The target was a transcription factor zinc-finger domain-containing protein from a Deltaproteobacteria bacterium, possibly a single domain of it. The binding site spanned a helical surface, neighboring strands and their loops.

Target sequence: MKCPKCRSDTLADFNIDDVVVNRCSSCDGIWFDAHELSQLLAEDARQVAQLRRGSLREELDGKKGVCPRDHGELLRVYSAVDKSVIVDACPDCRGIWLDGGEFAKLFAARAS

Starting 70-residue minibinder: GESIKELEERLDKAWKEAKEKYRKEGKSLEDLAEYVIKLFFEIDDAENGLAKKEDVKFEIDKAEEILKNQ

The two are predicted to dock like this:
């Protein structure tokens, strides 16, 4: 699938325990279908360790994303978990895109 | 009492109707989506045992009123 942000064909299934998210090997961003982000933020640190890696590619910061499910424009919204993080959300399928490094920020904020 | 799934269905219905109205009027969804996406996340937290269903129900009741008056 095409990455919501960098648009490379590098968005692929990524298994974490019994949940499948989609991770871009090009930019380290992660797509979460509805319900998945809350579920994974509640997991033990070891179970989600691979999602807590990665870093933001600066040229993608602030770029509008495209939903990989319905191809609509993603909306940039402040996260309820950490207001310093802007997530990209699909208003129709309710999936959420996090740029590289953003899951780690939200995970740390939830854990505190 | 109302189940978490029933709460989700109520919010989803109200959100669909507000989106349709905003799109017909050419309005931006960003501010409304921020509010609604937060509430869907709180529903998920209740499902995962991280929030009380009664607190989430209170917010959903309020949100239905807000979304219907858009």
């Amino acid at each position: 699938m095409k990455c919501p942000k960098c648009r490379s064909d590098t968005l692929a299934d990524f298994n974490i325990d019994d949940v499948v998210v989609n991770r871009c090997s090009s930019c380290d961003g992660i797509w979460f279908d509805a319900h998945e982000l809350s579920q994974l933020l509640a997991e033990d640190a070891r179970q989600v360790a691979q999602l807590r890696r990665g870093s933001l590619r600066e040229e993608l910061d602030g770029k509008k994303g495209v939903c990989p499910r319905d191809h609509g424009e993603l909306l940039r919204v402040y996260s309820a978990v950490d207001k310093s993080v802007i997530v990209d959300a699909c208003p129709d399928c309710r999936g959420i895109w996090l740029d590289g490094g953003e899951f780690a920020k939200l995970f740390a904020a939830r854990a505190s | 009492g109302e189940s978490i799934k029933e709460l989700e269905e109520r919010l989803d219905k109200a959100w669909k109707e507000a989106k349709e109205k905003y799109r017909k009027e050419g309005k931006s969804l960003e501010d409304l989506a921020e509010y609604v996406i937060k509430l869907f996340f709180e529903i998920d937290d209740a499902e995962n045992g991280l929030a009380k269903k009664e607190d989430v129900k209170f917010e959903i009741d309020k949100a239905e009123e807000i979304l219907k008056n858009q």

The binder's second helix lay across target L75, V77 and A80 and reached target H35 and S38, while its first helix met target P91, D92 and R94. All structures and binding changes were computed, and none was confirmed by measurement. Below, residues belong to the binder unless marked as the target's, and the baseline is the best design at that step.

Carrying K38Y+F40Y+F41Q, the binder was predicted to bind better than the starting design. All three mutations lay in the second helix. Y38 extended the lysine's contact with target A80 to target Y78 and K83, and Y40 still rested against target R94. F41 had packed against target L37, S38 and V81, whereas Q41 hydrogen-bonded to the backbone of target Y78 and A80. An amide suits exposed backbone, although no mutation could be credited alone. This variant became the baseline.

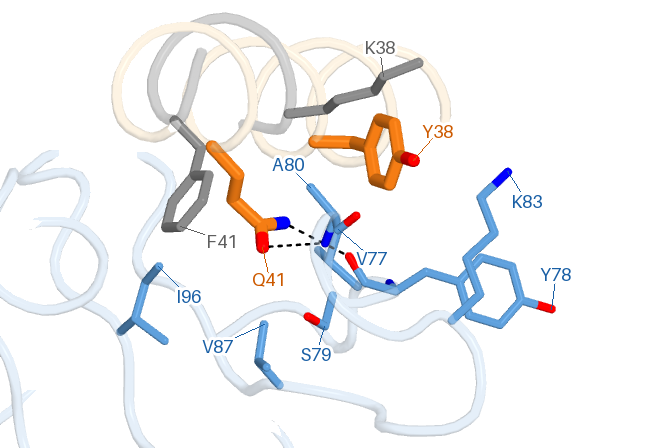
F41Q and K38Y near target Y78, A80 and K83, with old side chains in gray, new ones in orange and target residues in blue. Each close-up shows one of several predicted models, with close polar atoms joined by dashes; the text counts only contacts that most of the models share.

The E34D+D44E+D45V variant was expected to bind less tightly than the baseline, which was kept. The shorter D34 touched target V77 but no longer target L75. E44 preserved the salt bridge to target R94, while V45 could hydrogen-bond to target S38 only through backbone. Lost reach and polarity may both have contributed.

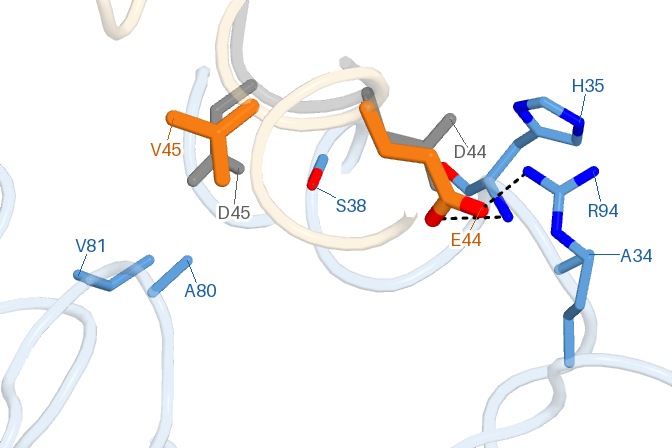
D44E and D45V near target H35, S38 and R94.

Variant Q41M+D44E+L50D gave a large predicted affinity loss. Methionine could not replace the glutamine's backbone hydrogen bonds. In the loop after the second helix, L50 had covered target S38, L41, A42 and R110, but D50 kept only the arginine, forming a salt bridge. Neither this nor a new bond from E44 to target S38 appeared to compensate.

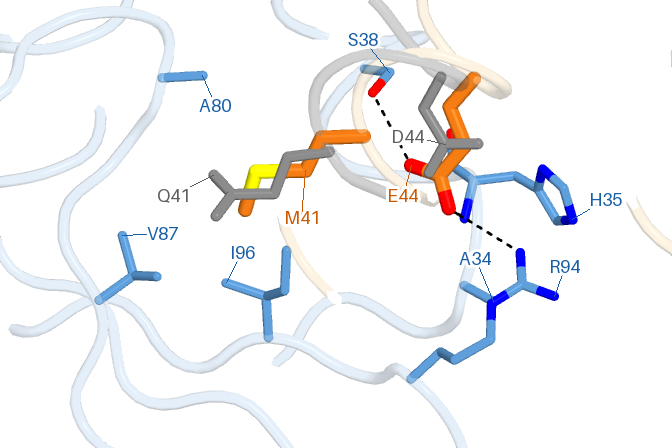
Q41M and D44E near target H35, S38, A80 and R94.

E30I+E34I+L50F produced modelled binding about equivalent to the baseline's and was not adopted. I30 only grazed target L75, which E30 had packed against. However, I34 still covered target L75 and V77, and F50 kept the leucine's partners, suggesting that both sites could accept hydrophobic replacements.

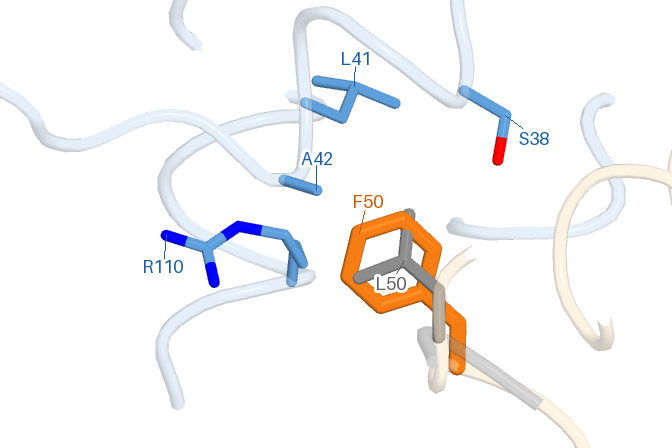
L50F near target S38, L41, A42 and R110.

The binder with Y38H+Q41R+D45E was predicted to bind far less avidly than the baseline. The smaller H38 ring retained only target A80, and R41 lay against target V81 without the glutamine's backbone bonds. E45 lost the aspartate's hydrogen bond to target S38 and found no stable partner. The longer side chains probably fitted these close polar sites poorly.

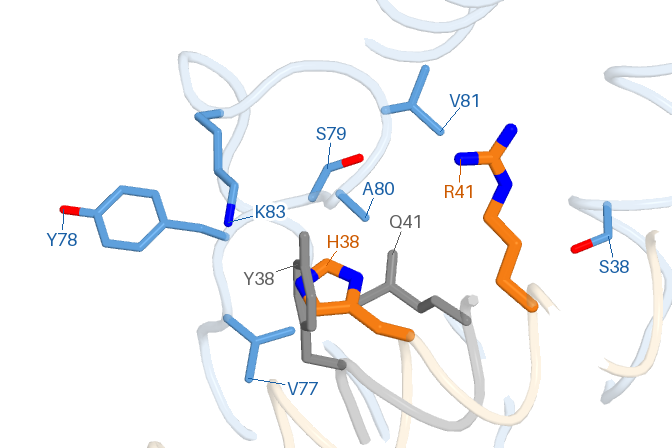
Q41R and Y38H near target Y78, A80, V81 and K83.

With Y40H+N48H+L50G, the binder was impaired in predicted binding. H40 added a hydrogen bond to target R94, and H48, late in the second helix, extended its contacts to target A42. However, G50 had no side chain to cover the patch around target L41, and the salt bridge from D44 to target R94 disappeared. These losses plausibly outweighed the gains.

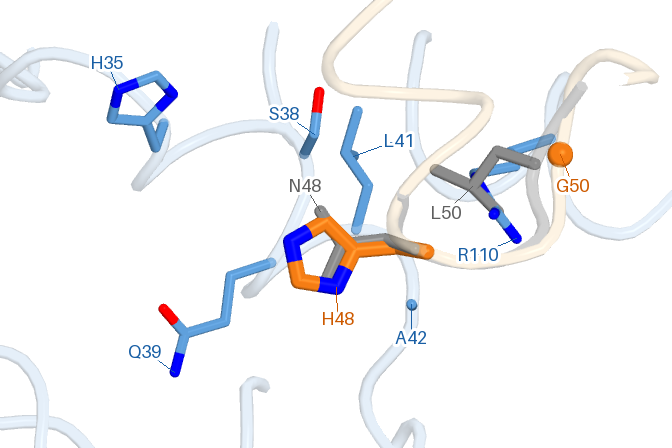
N48H and L50G near target S38, L41, A42 and R110.

The E30D+Q41N+E42R variant was expected to bind much less tightly than the baseline. N41 kept an amide but, being one methylene shorter, apparently could not reach the backbone of target Y78 and A80. D30 largely withdrew from target L75, while R42, like the glutamate before it, only brushed target A80.

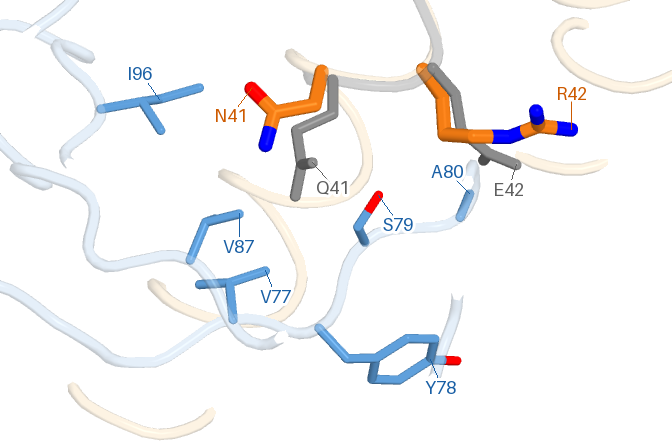
Q41N and E42R near target Y78, S79 and A80.

For Y38R+Y40F+Q41E, the prediction was a large loss of affinity, and the binder shifted on the target. F40 stayed against target R94, but R38 lost target Y78 and K83. E41 matched glutamine in length yet made neither backbone bond, perhaps because a carboxylate cannot donate a hydrogen bond.

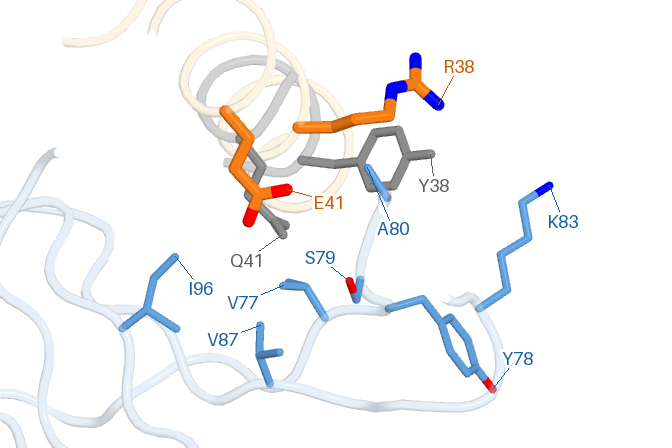
Q41E and Y38R near target Y78, A80 and K83.

E34P+E42G+L50E produced far looser computed binding than the baseline, also with a shifted pose. P34 lost target L75, G42 made no steady contact, and the charged E50 abandoned the leucine's patch. Proline and glycine both disfavor helices and may have unsettled the second helix, where Y38 lost target Y78 and A80.

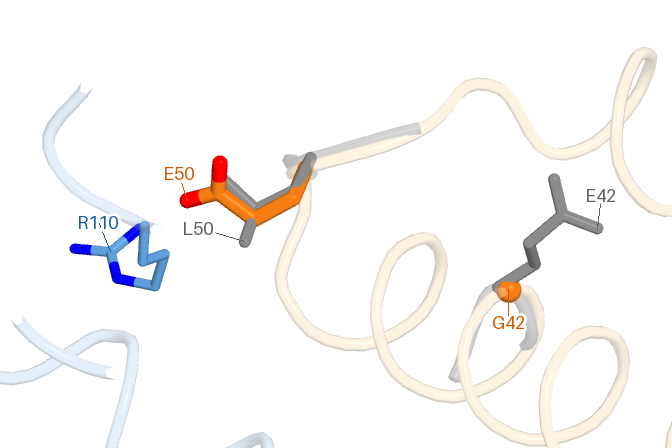
L50E and E42G with target R110, the old binder laid onto the new pose.

The binder with E30D+Y38E+Q41V was expected to bind much less avidly than the baseline. D30 again fell short of target L75, E38 offered little in place of the tyrosine's broad packing, and the short, nonpolar V41 could not bond to the target backbone. Contact thus thinned along much of the helix.

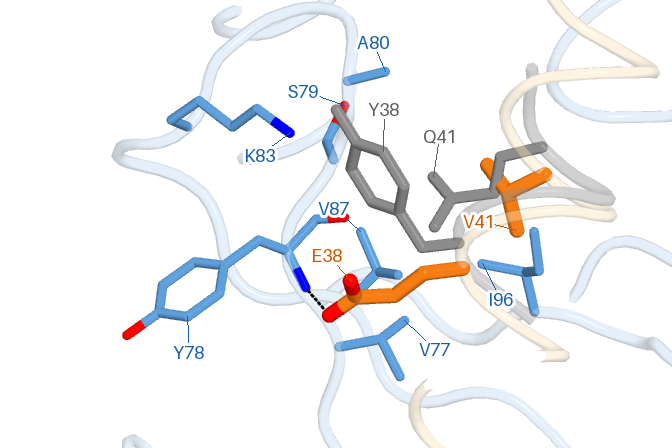
Q41V and Y38E near target V77, Y78, A80 and K83.

Carrying A33R+D45N+N48L, the binder was strongly impaired in predicted binding. R33, in the second helix, pressed against target L75 and P91, which alanine had hardly reached. N45 kept the hydrogen bond to target S38, and L48 added target A42 to the asparagine's contacts. The contacts did not explain the loss, although crowding at position 33 was possible.

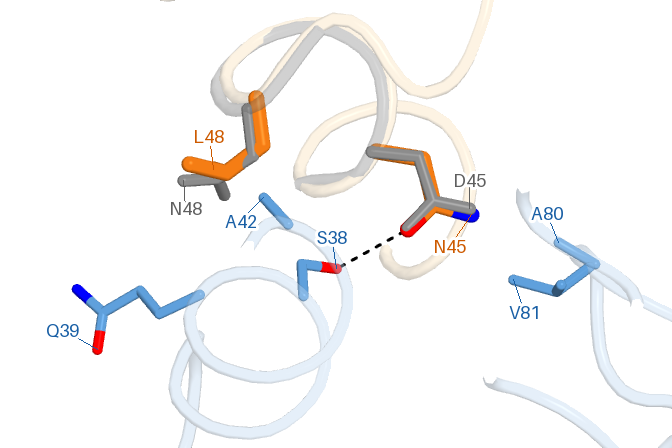
N48L and D45N near target S38, Q39 and A42.

The E30L+E34Q+Q41N variant was predicted to bind less tightly than the baseline. L30 maintained contact with target L75, and Q34 exchanged packing on target V77 for a hydrogen bond to the backbone of target R76. N41 again missed both backbone bonds, a likely contributor to the decline.

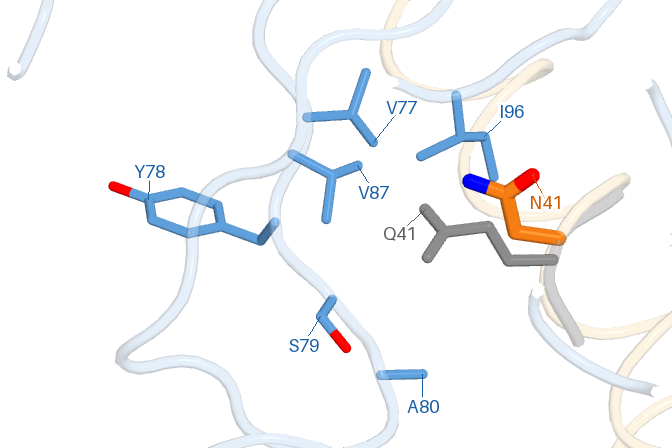
Q41N near target Y78, S79 and A80.

Variant E42V+D44R+N48H showed a large predicted affinity loss. V42 remained peripheral, and H48 kept the asparagine's contacts with target S38 and Q39. R44 still hydrogen-bonded to target H35, but it replaced the salt bridge to target R94 with a like charge, which was probably unfavorable. Nearby, Q41 stopped packing against target S79 and A80.

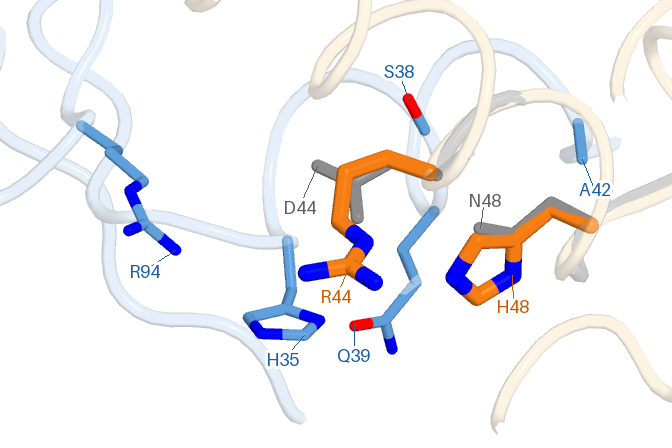
N48H and D44R near target H35, S38, Q39 and R94.

E8L+N48D+L50F produced much looser modelled binding than the baseline. L8 removed the first helix's salt bridge to target R94. D48 hydrogen-bonded to target S38 but lost target Q39, and F50 touched only target A42. Because L50F had been tolerated earlier, its companion mutations were the likelier causes.

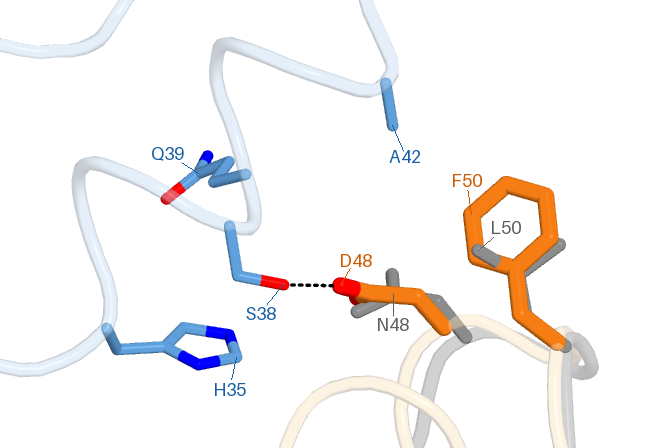
L50F and N48D near target S38, Q39 and A42, the old binder laid onto the new pose.

The binder with A33H+Y38R+E42Q was predicted to bind far less avidly than the baseline. H33 packed against target L75 and P91, R38 traded the tyrosine's partners for target V77, and Q42 stayed marginal. Although unchanged, Q41 lost its bond to target Y78, suggesting that its placement depended on a small residue at 33, the ring at 38, or both.

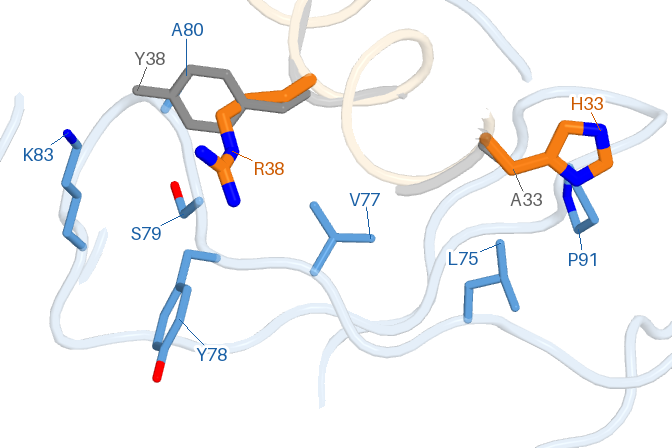
Y38R and A33H near target L75, V77, Y78 and P91.

With E30S+Q41M+E42L, the binder was impaired in computed binding. S30 made little contact with target L75, and L42 remained at the edge of the interface. M41 settled against target V87 and I96, but this hydrophobic packing apparently did not make up for the missing backbone bonds.

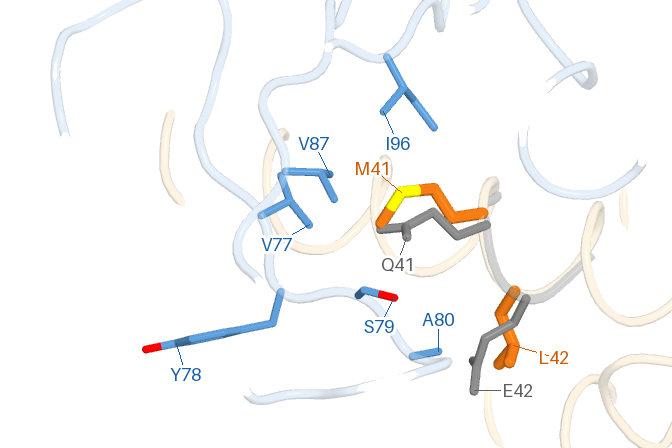
Q41M and E42L near target Y78, A80, V87 and I96.

The L29A+E34K+D45N variant was expected to bind more tightly than the baseline and replaced it. Loop position 29 had no steady target contact before or after. K34 covered target L75 and V77 as glutamate had, suggesting that reach mattered more there than charge. N45 added a backbone-mediated hydrogen bond to the one aspartate had made with target S38, and D44 and N48 also gained bonds to that serine. This network may have helped, but D45N had also appeared in a much poorer variant and was never tested alone.

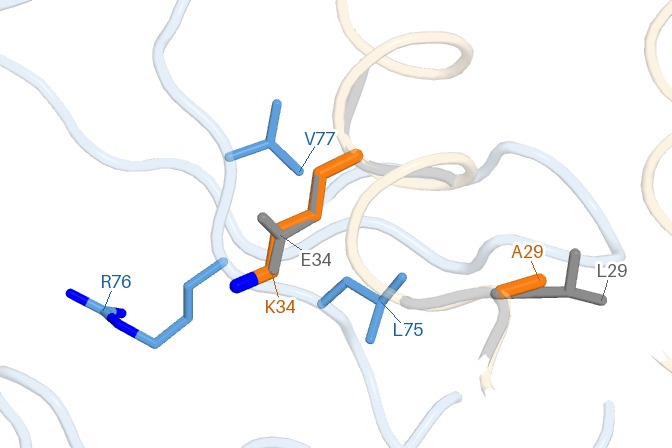
E34K and L29A near target L75, R76 and V77.

The best design therefore carried L29A+E34K+K38Y+F40Y+F41Q+D45N. It was predicted to bind far better than the starting design, and its interface was modelled with confidence.

Final sequence: GESIKELEERLDKAWKEAKEKYRKEGKSAEDLAKYVIYLYQEIDNAENGLAKKEDVKFEIDKAEEILKNQ

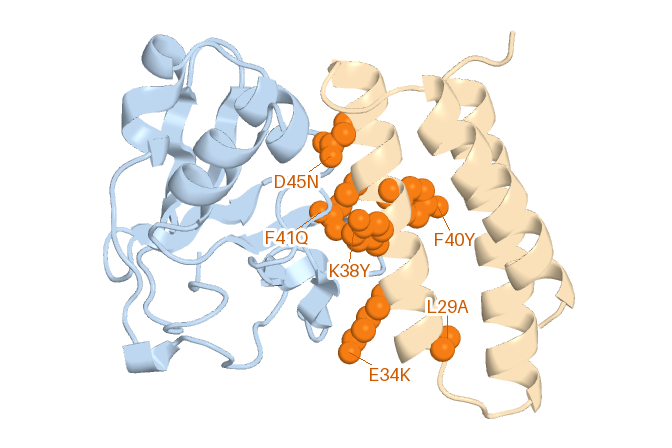
The final complex, with the target in pale blue, the binder in pale orange and side chains that differ from the start as orange spheres.

Although mutations were only tested in groups, the predictions favored a helix combining packing with closely fitted polar groups. At its center, they favored Q41 bonded to the backbone of target Y78 and A80, with Y38 lying against target Y78, A80 and K83. Every variant that replaced either residue fared worse. Target L75 and V77 were covered by I37 and side chains of sufficient reach at 30 and 34. Target R94 suited acidic residues at 8 and 44 and an aromatic ring at 40, target S38 suited compact hydrogen-bonding residues at 45 and 48, and target L41 and A42 suited a hydrophobic residue at 50. The predictions argued against bulk at 33, proline or glycine within the helix, a positive charge at 44, and glycine or an acidic residue at 50.